# Designing an antibody Fv against a lipoate-protein ligase

The target is a lipoate-protein ligase from Thermoprotei, or possibly one domain of it.

Target sequence: MIEVIKFYKEPKGKYVEIIAKADESCTIKEFLVNGDFFMIPPEAIDQLEDTLKGLRIVNVDELMDRVSKLLANTRVIGLGKNKLIELIRDVLSDIKSKCREHLK

Starting heavy and light chains, each numbered sequentially: VH: QVQLVESGGGVVQPGRSLRLSCASSGFTYRDRETHWVRQPPGKGLEWVAFIVLGGDLTYYSDSVKGRFTISRDNSKNTVYLQMNSLRAEDTALYYCARNYRARGGGSILLYWGQGTLVTVSS VL: EIVLTQSPSSLSASVQDRVTITCRASQVIEFQLAWFQQKPGKAPKLLIYAASQLQSGVPSRFRGSGSGTDFTLTISSLQPEDFATYYCQQNDDKPWTFGGGTKVDIK

Predicted starting complex, target first:
Amino acid sequence: MIEVIKFYKEPKGKYVEIIAKADESCTIKEFLVNGDFFMIPPEAIDQLEDTLKGLRIVNVDELMDRVSKLLANTRVIGLGKNKLIELIRDVLSDIKSKCREHLK
Amino acid sequence: QVQLVESGGGVVQPGRSLRLSCASSGFTYRDRETHWVRQPPGKGLEWVAFIVLGGDLTYYSDSVKGRFTISRDNSKNTVYLQMNSLRAEDTALYYCARNYRARGGGSILLYWGQGTLVTVSS
Amino acid sequence: EIVLTQSPSSLSASVQDRVTITCRASQVIEFQLAWFQQKPGKAPKLLIYAASQLQSGVPSRFRGSGSGTDFTLTISSLQPEDFATYYCQQNDDKPWTFGGGTKVDIK
């Protein structure tokens, strides 16, 4: 099981912490979005987690297109939306890199 | 059925050290931060410290900064509070509390242990 | 740090009374205010989060209201199990802080 944890903090204590786990086939088993920021509509954080869980990471850009579409109509309060998107990409890229090393 | 159990409290002399433990069970993905909150006998609640799930962020109240260290071992589902250079004013019931992500985000202290008593006296 | 001032520090009331407790913040907070109930020898219990959201399993006689710097916890019809100390707590900016508490005693 490959695990990646990424963290970002705004200066005033709002933070995001992403914990993701994948198997050796690069299938996302867990994707957790922790933090003390808010999303509107309120279900958006759960939808983000559910959208990525169970997906195989073949092309990070393809997964990030799904993320961007989900967040297009979402307000993120306390945290820059672009910072959240950037952090998600970093997580997926790190998982893919670790999966690729194992497959070699 | 999240449960939090604090341990490690006791009676110690000023200047001594103690380590508190907060063991948790029934963890869910929404149980993210762990906080220590203390309550001196007969007084109100005082926030002490917190640590995020991954351990990358810790924060301390000014009253304990430099003396207390919060840490975690996720393989044991346990958070620690190392308390050095203890003073009489650190005498309190020490609770651990875990946050819960509210629908739509935000952080709330939903789960609390029953506390462990620390008494600092000569 | 954000100072929370609760009022009153104590009150006496009878069963079925309407009880109002206030909490004033030293600066504007963005609805990140919680209310806790604590009975002697027990851990605090969350009642209200985000200023006005009722926690699951909490009776509907508890109501949180307010915005900006002024917040209120109201118990519409006090029950015997409601005699306790109540704390407000802000989670807008760290360090998080608690109000000084309001003790609600039986008259």
């Amino acid at each position: 099981m490959i695990e990646v944890i990424k963290f970002y903090k705004e200066p005033k204590g709002k933070y995001v912490e992403i914990i993701a786990k994948a198997d050796e086939s690069c299938t996302i088993k867990e994707f957790l979005v922790n933090g003390d920021f808010f999303m509107i509509p309120p279900e958006a954080i759960d939808q983000l987690e559910d959208t990525l869980k169970g997906l195989r990471i073949v092309n990070v850009d393809e997964l990030m297109d799904r993320v961007s579409k989900l967040l297009a109509n979402t307000r993120v309060i306390g945290l820059g939306k672009n910072k959240l998107i950037e952090l998600i990409r970093d997580v997926l890229s790190d998982i893919k890199s670790k999966c690729r090393e194992h497959l070699k | 059925q999240v449960q939090l159990v604090e341990s490690g409290g006791g009676v110690v002399q000023p200047g001594r050290s103690l380590r508190l433990s907060c063991a948790s069970s029934g963890f869910t993905y929404r149980d993210r931060e762990t906080h220590w909150v203390r309550q001196p006998p007969g007084k109100g609640l005082e926030w002490v410290a917190f640590i995020v799930l991954g351990g990358d962020l810790t924060y301390y109240s000014d009253s304990v900064k430099g003396r207390f260290t919060i840490s975690r071992d996720n393989s044991k589902n346990t958070v620690y509070l190392q308390m050095n250079s203890l003073r009489a004013e650190d005498t309190a019931l020490y609770y651990c509390a875990r946050n819960y992500r509210a629908r739509g985000g935000g952080s709330i202290l939903l789960y609390w242990g029953q506390g462990t008593l620390v008494t600092v006296s000569s | 740090e954000i100072v929370l001032t609760q009022s009153p520090s104590s009150l006496s009331a009878s069963v079925q009374d309407r009880v109002t407790i206030t909490c004033r913040a030293s600066q504007v907070i963005e609805f990140q205010l919680a209310w806790f109930q604590q009975k002697p020898g027990k851990a605090p219990k969350l009642l209200i989060y985000a200023a006005s959201q009722l926690q699951s399993g909490v009776p509907s006689r508890f109501r949180g209201s307010g915005s900006g710097t002024d917040f209120t916890l109201t118990i519409s019809s006090l029950q015997p199990e409601d005699f306790a100390t109540y704390y407000c707590q802000q989670n807008d900016d760290k360090p998080w802080t608690f109000g000084g508490g309001t003790k609600v005693d039986i008259k």

All structures and outcomes here are computed predictions, untested by experiment.

## Variant 1

What happens when heavy Arg32 goes to Thr and heavy Val52 to Phe?

Prediction: Binding is expected to stay about the same. Thr32 still touches target Asn34 but lacks arginine's hydrogen bond to the Gly35 backbone. The larger Phe52 adds target Phe7 to its contacts with Tyr15 and Glu17, while heavy Leu53 and Gly54 lose backbone hydrogen bonds to Glu17. Gains and losses may cancel, and the starting design stays.

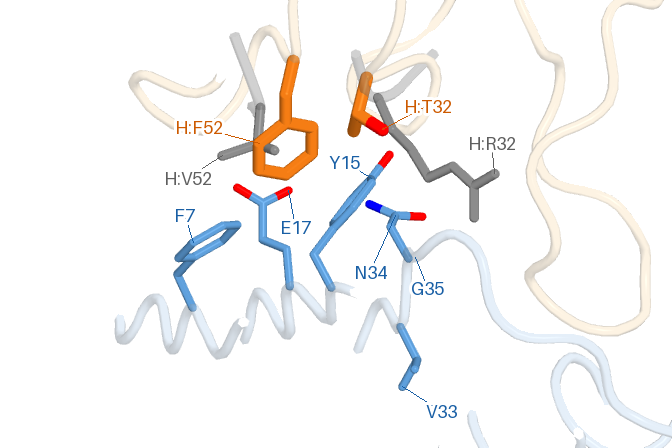
Heavy Arg32 to Thr and Val52 to Phe near target Phe7, Tyr15, Glu17 and Asn34, with old side chains gray, new ones orange and target residues blue. The close-ups each come from a single predicted structure, whose polar contacts are dashed; the text follows the consensus of the predictions, so the two can differ.

## Variant 2

How does heavy Gly104 to Phe, in CDR-H3, affect binding?

Prediction: This swap makes little predicted difference and is dropped. Glycine forms backbone hydrogen bonds with target Met39 and Pro42. Phenylalanine gives these up and rests against Pro42, apparently an even trade of polar for nonpolar contact.

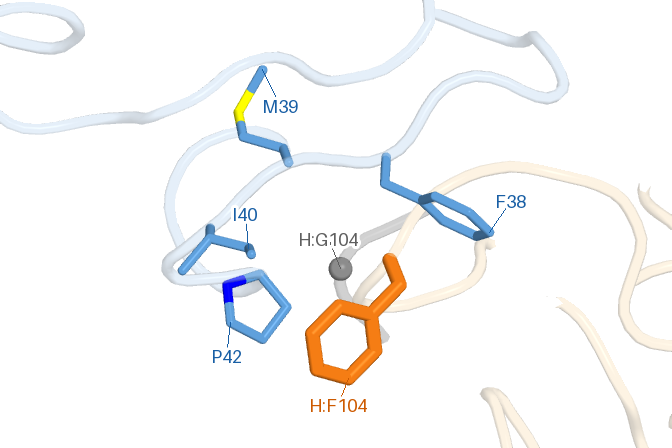
Heavy Gly104 to Phe beside target Met39 and Pro42.

## Variant 3

What follows from heavy Arg32 to Lys, heavy Gly104 to Arg and light Asp93 to Glu?

Prediction: The variant is a comparable predicted binder and is set aside. Lys32 stays against target Asn34 without the hydrogen bond to Gly35, and Arg104 loses glycine's backbone bonds, only grazing Pro42. The longer light Glu93 reaches target Lys12, and heavy Arg30 gains a salt bridge to target Asp50, perhaps compensating.

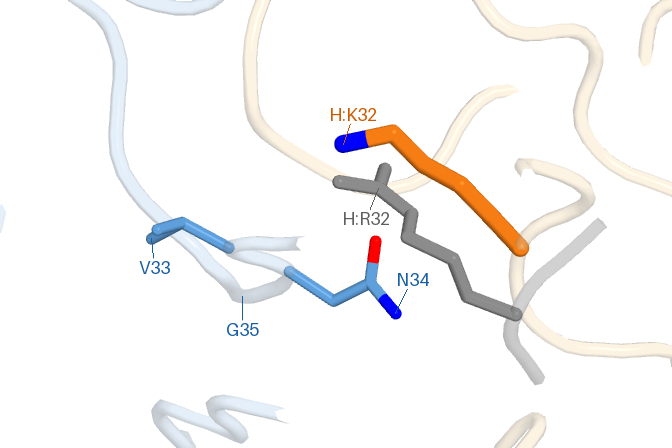
Heavy Arg32 to Lys beside target Asn34 and Gly35.

## Variant 4

What do heavy Arg103 to Lys and Gly105 to Gln do together?

Prediction: Modelled binding hardly moves, so neither is kept. Lysine preserves the charge but loses arginine's salt bridge to target Glu43. Possibly offsetting this, Gln105 leans on target Pro42 and heavy Arg32 pairs with target Glu49.

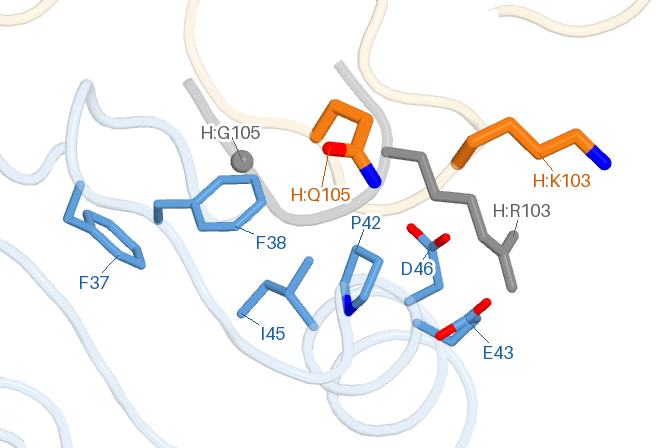
Heavy Arg103 to Lys and Gly105 to Gln near target Pro42, Glu43 and Asp46.

## Variant 5

How does the design respond to heavy Glu33 to Trp with light Asp93 to Glu?

Prediction: Predicted binding is essentially unchanged, and the starting design stands. Glu33 hydrogen-bonds to target Tyr15 but sits near the like-charged Asp36. Tryptophan removes that repulsion, covers Tyr15, Gly35 and Asp36, and bonds to Glu17 instead. Light Glu93 again reaches target Lys12. However, the antibody shifts and heavy Val52 loses its contacts, which may cancel the gains.

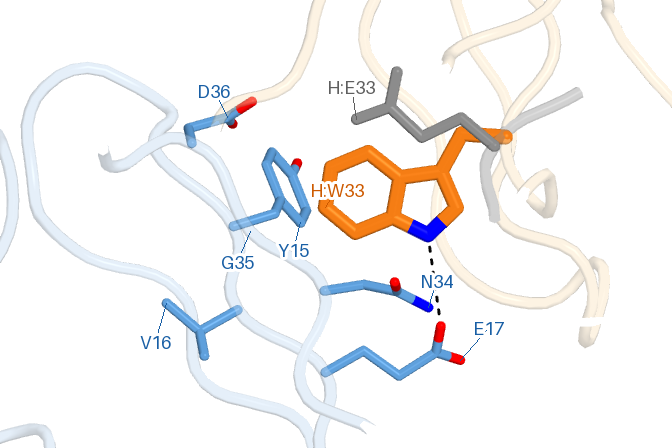
Heavy Glu33 to Trp among target Tyr15, Glu17, Gly35 and Asp36.

## Variant 6

What is the effect of heavy Gly55 to Gln, in CDR-H2?

Prediction: This variant is a far better predicted binder and becomes the best design so far. Glycine scarcely reaches target Glu17, whereas glutamine hydrogen-bonds to it and lies against Phe7. An amide on a flexible stem plausibly suits this mixed acidic and aromatic patch. The antibody also repositions, bringing heavy Tyr29 to target Lys21 and heavy Arg30 to target Leu32, so the benefit may extend beyond the new side chain.

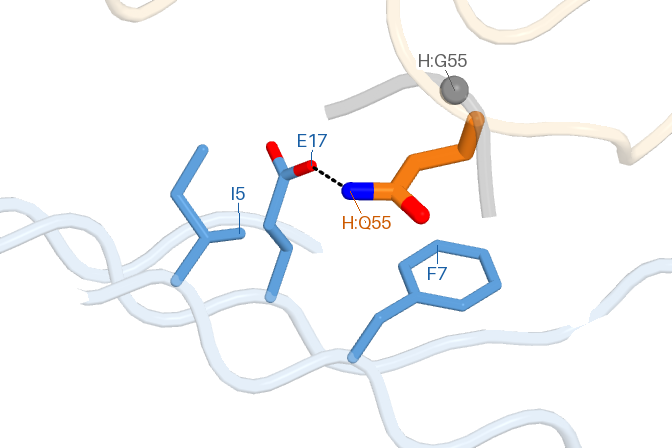
Heavy Gly55 to Gln beside target Phe7 and Glu17.

## Variant 7

What does light Phe31 to Tyr, in CDR-L1, change?

Prediction: The swap leaves expected binding much as it was and is not adopted. Either ring sits against target Ile40 and Ile77, and the added hydroxyl finds no hydrogen-bond partner on these nonpolar side chains.

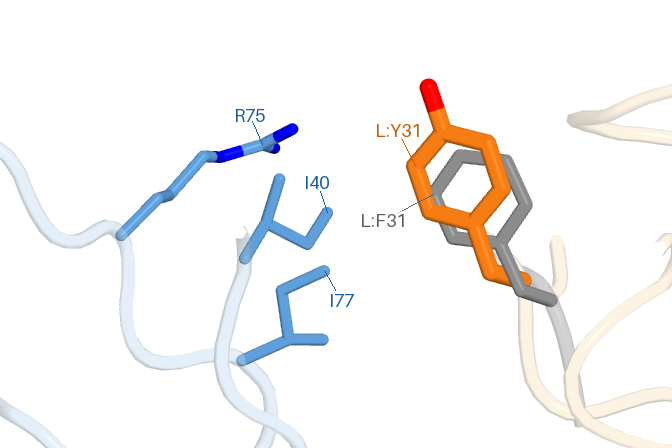
Light Phe31 to Tyr near target Ile40 and Ile77.

## Variant 8

What comes of heavy Tyr29 to Leu with light Glu30 to Tyr?

Prediction: The pair is predicted to boost binding, giving a new best design so far. Leu29 gives up target Lys21, keeps Leu32 and gains a backbone hydrogen bond to Asn34. Light Glu30 touches only target Ile77, while tyrosine spans Phe38, Ile40 and Ile77. A ring should suit that hydrophobic patch better than a charge, though neither swap is tested alone.

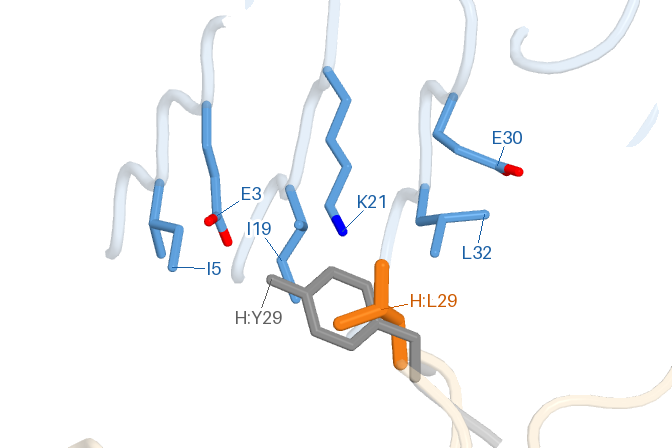
Heavy Tyr29 to Leu near target Ile19, Lys21 and Leu32.

## Variant 9

How do heavy Glu33 to Asp and Ala102 to Pro fare?

Prediction: They make a poorer predicted binder and are discarded. The shorter Asp33 still hydrogen-bonds to target Tyr15 but no longer nestles against it. Position 102 has no lasting target contact either way, although proline could constrain CDR-H3. Either swap might be responsible.

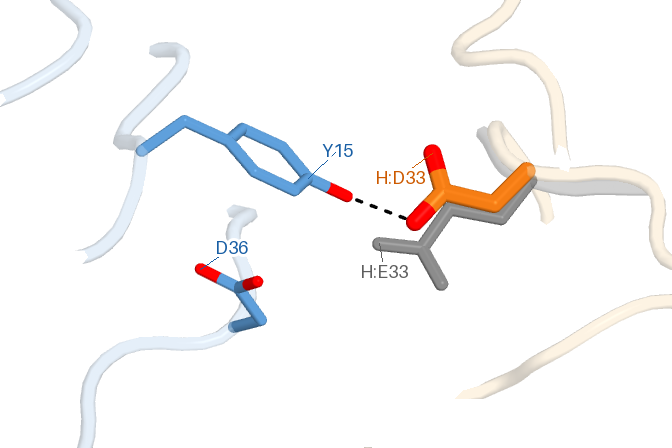
Heavy Glu33 to Asp near target Tyr15 and Asp36.

## Variant 10

What results from heavy Gln55 to Arg, heavy Arg101 to His and light Phe31 to Met?

Prediction: These swaps are predicted to diminish binding, so none is retained. Arg55 keeps target Phe7 and forms a salt bridge with Glu17, while light Met31 keeps target Pro42 but loses Phe38. The likeliest cost is at heavy 101. Arginine bridges to target Asp46 and Glu49, touches Ile45 and bonds to the Val33 backbone, and the shorter, mostly neutral histidine does none of this.

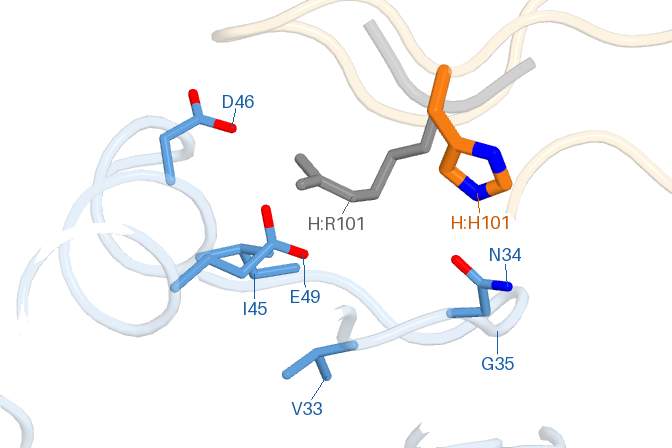
Heavy Arg101 to His near target Val33, Ile45, Asp46 and Glu49.

## Variant 11

What if heavy Gln55 goes to Leu, Arg103 to His and Gly105 to Met?

Prediction: The result is a poorer predicted binder, and variant 8 stays. Leu55 touches target Phe7, Tyr15 and Glu17 but cannot offer glutamine's hydrogen bond. His103 bonds to target Asp46 but loses the salt bridge to Asp50. Met105 gains contact with target Pro42, yet the lost polar interactions may count for more.

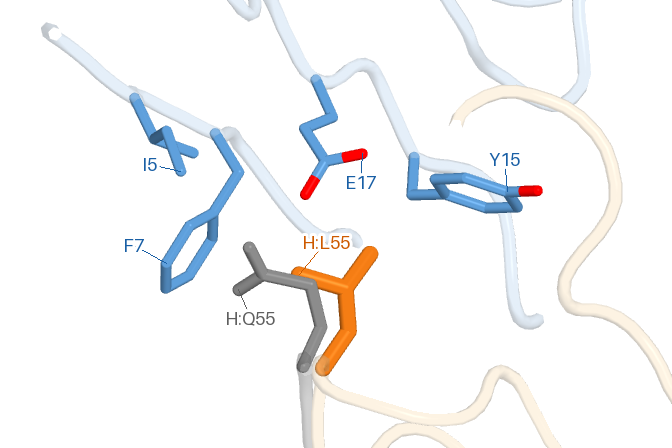
Heavy Gln55 to Leu beside target Phe7, Tyr15 and Glu17.

## Variant 12

What does light Phe31 to Tyr do now that light Tyr30 is its neighbor?

Prediction: Computed binding is about level, and the swap is left out. The ring now lies against target Phe38 and Pro42, and tyrosine adds contact with Met39 and a hydrogen bond to its backbone. Those additions bring no clear benefit, possibly because the hydroxyl must shed water to bond.

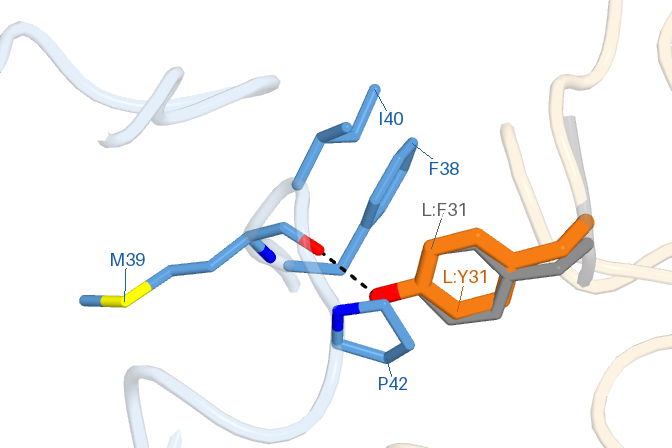
Light Phe31 to Tyr beside target Phe38, Met39 and Pro42.

## Variant 13

How much does light Asp92 to Leu, in CDR-L3, matter?

Prediction: It has little effect on predicted binding and is not kept. Both residues touch target Phe38 and hydrogen-bond to Lys14 through their own backbone, which probably explains why such different side chains serve equally.

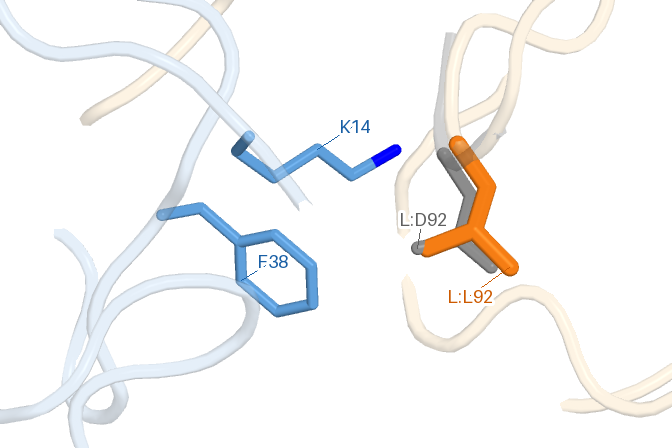
Light Asp92 to Leu near target Lys14 and Phe38.

## Variant 14

What happens with heavy Gly54 to Tyr, light Phe31 to Tyr and light Gln32 to Met?

Prediction: This is a better predicted binder and becomes the best design so far. Light Tyr31 again bonds to the target Met39 backbone, and light Met32 offers target Phe38 a less polar partner than glutamine. Heavy 54 makes no stable target contact before or after, but nearby heavy Asp56 gains a salt bridge and a backbone hydrogen bond to target Lys9. Since Tyr31 alone changes little, the gain probably involves another swap or the combination.

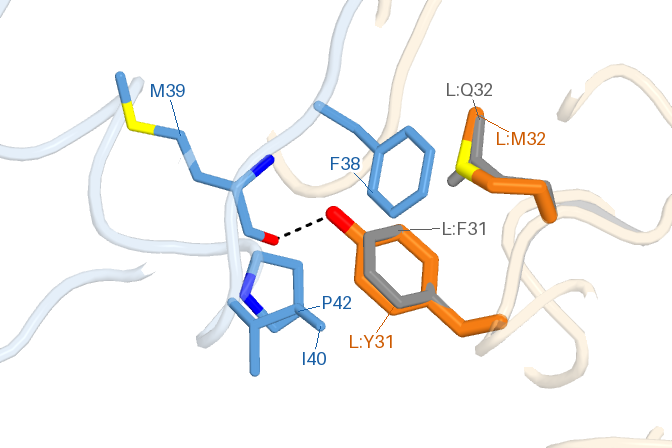
Light Phe31 to Tyr and Gln32 to Met near target Phe38, Met39 and Pro42.

## Variant 15

How do heavy Arg30 to Asp, Val52 to Arg and Arg103 to Val play out?

Prediction: Together they are predicted to diminish binding sharply, and all are dropped. Arg52 keeps target Tyr15 and adds a salt bridge to Glu17. However, Asp30 forfeits the bridge to target Glu49 and most contact with Leu32, while Val103 leaves Asp46 and Asp50. The antibody shifts, and heavy Leu29 loses its bond to target Asn34. Removing positive charge opposite the target's acidic helix is a plausible cause.

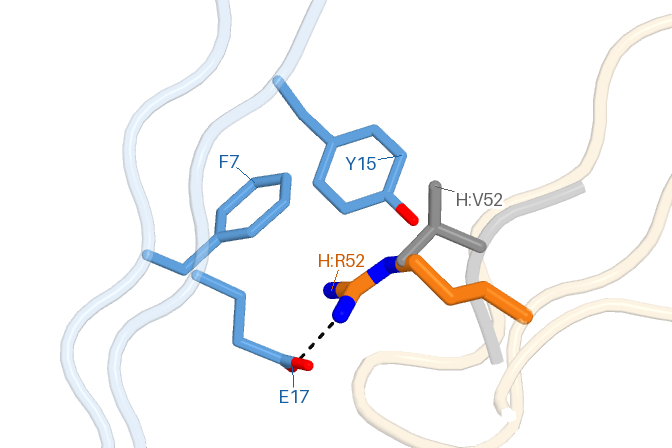
Heavy Val52 to Arg near target Tyr15 and Glu17.

## Variant 16

What is the outcome of heavy Tyr59 to Phe, Arg103 to His and Gly104 to Pro?

Prediction: A poorer predicted binder results, so variant 14 remains. Phe59 keeps target Lys12 but loses Gly13. His103 touches target Ile45 and bonds to Asp46, without bridging to Asp50. Pro104 meets target Pro42 but, lacking a backbone NH, loses glycine's hydrogen bond to Asp46. Heavy Arg101 also loses its bridge to Asp46, suggesting a weaker overall hold on the helix.

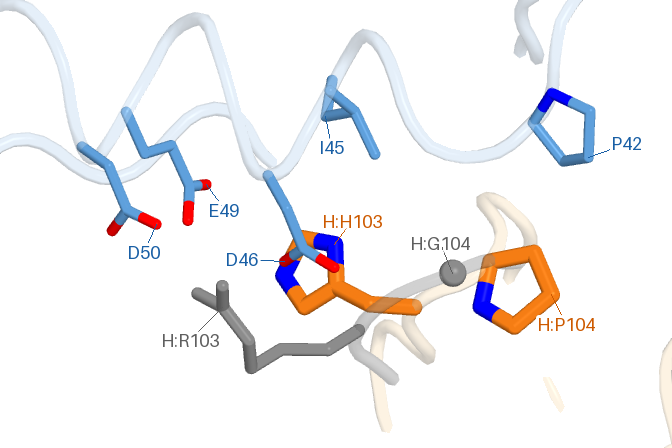
Heavy Arg103 to His and Gly104 to Pro near target Pro42, Asp46 and Asp50.

## Variant 17

What does heavy Arg32 to Ile, in CDR-H1, do?

Prediction: The swap is predicted to diminish binding and is not adopted. Arginine now forms a salt bridge with target Glu17 and touches Ile19. Isoleucine contacts Tyr15, Glu17 and Asn34 but cannot pair with the charge, and heavy Asp56 loses its bridge to target Lys9. Thr and Lys may have been tolerated earlier because Arg32 had no Glu17 bridge to lose in the starting design.

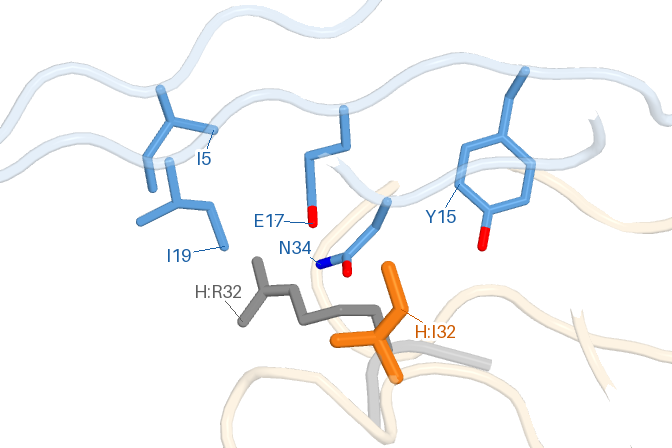
Heavy Arg32 to Ile near target Tyr15, Glu17, Ile19 and Asn34.

## Variant 18

What follows from light Asp92 to Leu with light Trp96 to Tyr?

Prediction: Expected binding is roughly the same, and neither swap is kept. Leu92 preserves the backbone bond to target Lys14 and the contact with Phe38. Either ring at light 96 only brushes target Asp36, so little seems to be at stake there.

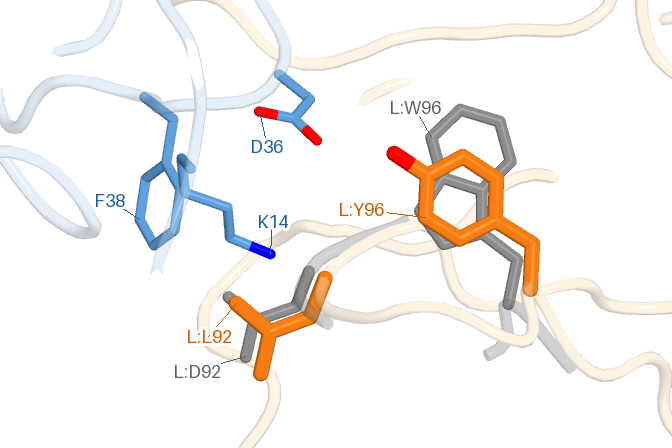
Light Asp92 to Leu and Trp96 to Tyr near target Lys14, Asp36 and Phe38.

## What the predictions favor

Variant 14 is the best overall, a far better predicted binder than the start, with a confidently modelled interface. It carries heavy Leu29, Tyr54 and Gln55 and light Tyr30, Tyr31 and Met32.

Final sequences: VH: QVQLVESGGGVVQPGRSLRLSCASSGFTLRDRETHWVRQPPGKGLEWVAFIVLYQDLTYYSDSVKGRFTISRDNSKNTVYLQMNSLRAEDTALYYCARNYRARGGGSILLYWGQGTLVTVSS VL: EIVLTQSPSSLSASVQDRVTITCRASQVIYYMLAWFQQKPGKAPKLLIYAASQLQSGVPSRFRGSGSGTDFTLTISSLQPEDFATYYCQQNDDKPWTFGGGTKVDIK

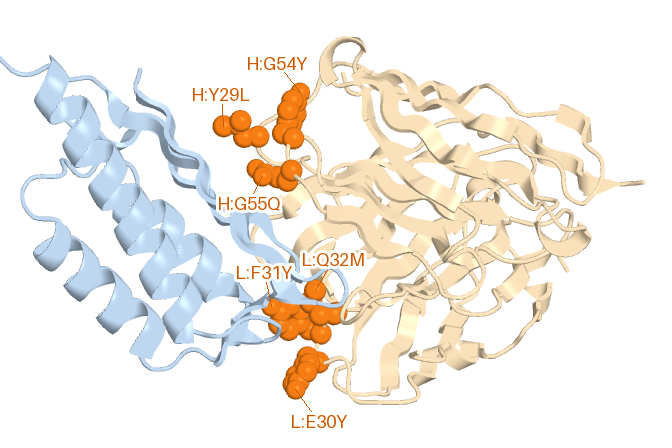
The final complex, with the target pale blue, the binder pale orange and side chains that differ from the start as orange spheres.

Along the target's strands, the predictions favor hydrogen-bond donors around Glu17 and close contact with Phe7 and Tyr15. Heavy Gln55 gives the clearest single gain, and heavy Arg32 supplies a complementary charge. Heavy Glu33 bonds to target Tyr15, and heavy Leu29 covers target Ile19 and Leu32.

Opposite the acidic helix bearing target Asp46, Glu49 and Asp50, they favor long, positive side chains: heavy Arg30, Arg101 and Arg103, beside a Gly104 whose backbone is free to bond. Over target Phe38, Ile40, Pro42 and Ile77, they favor aromatic or nonpolar residues at light 30 to 32. Heavy Asp56 and light Asp93 pair with the target's lysines at 9, 12 and 14, and light Lys94 with target Asp36, while light 92 accepts either Asp or Leu.

Once this arrangement forms, the predictions argue against a hydrophobic replacement for heavy Arg32. Based on combined swaps only, they also discourage removing the helix-facing arginines, replacing heavy Gln55, shortening heavy Glu33 or putting proline at heavy 102 or 104.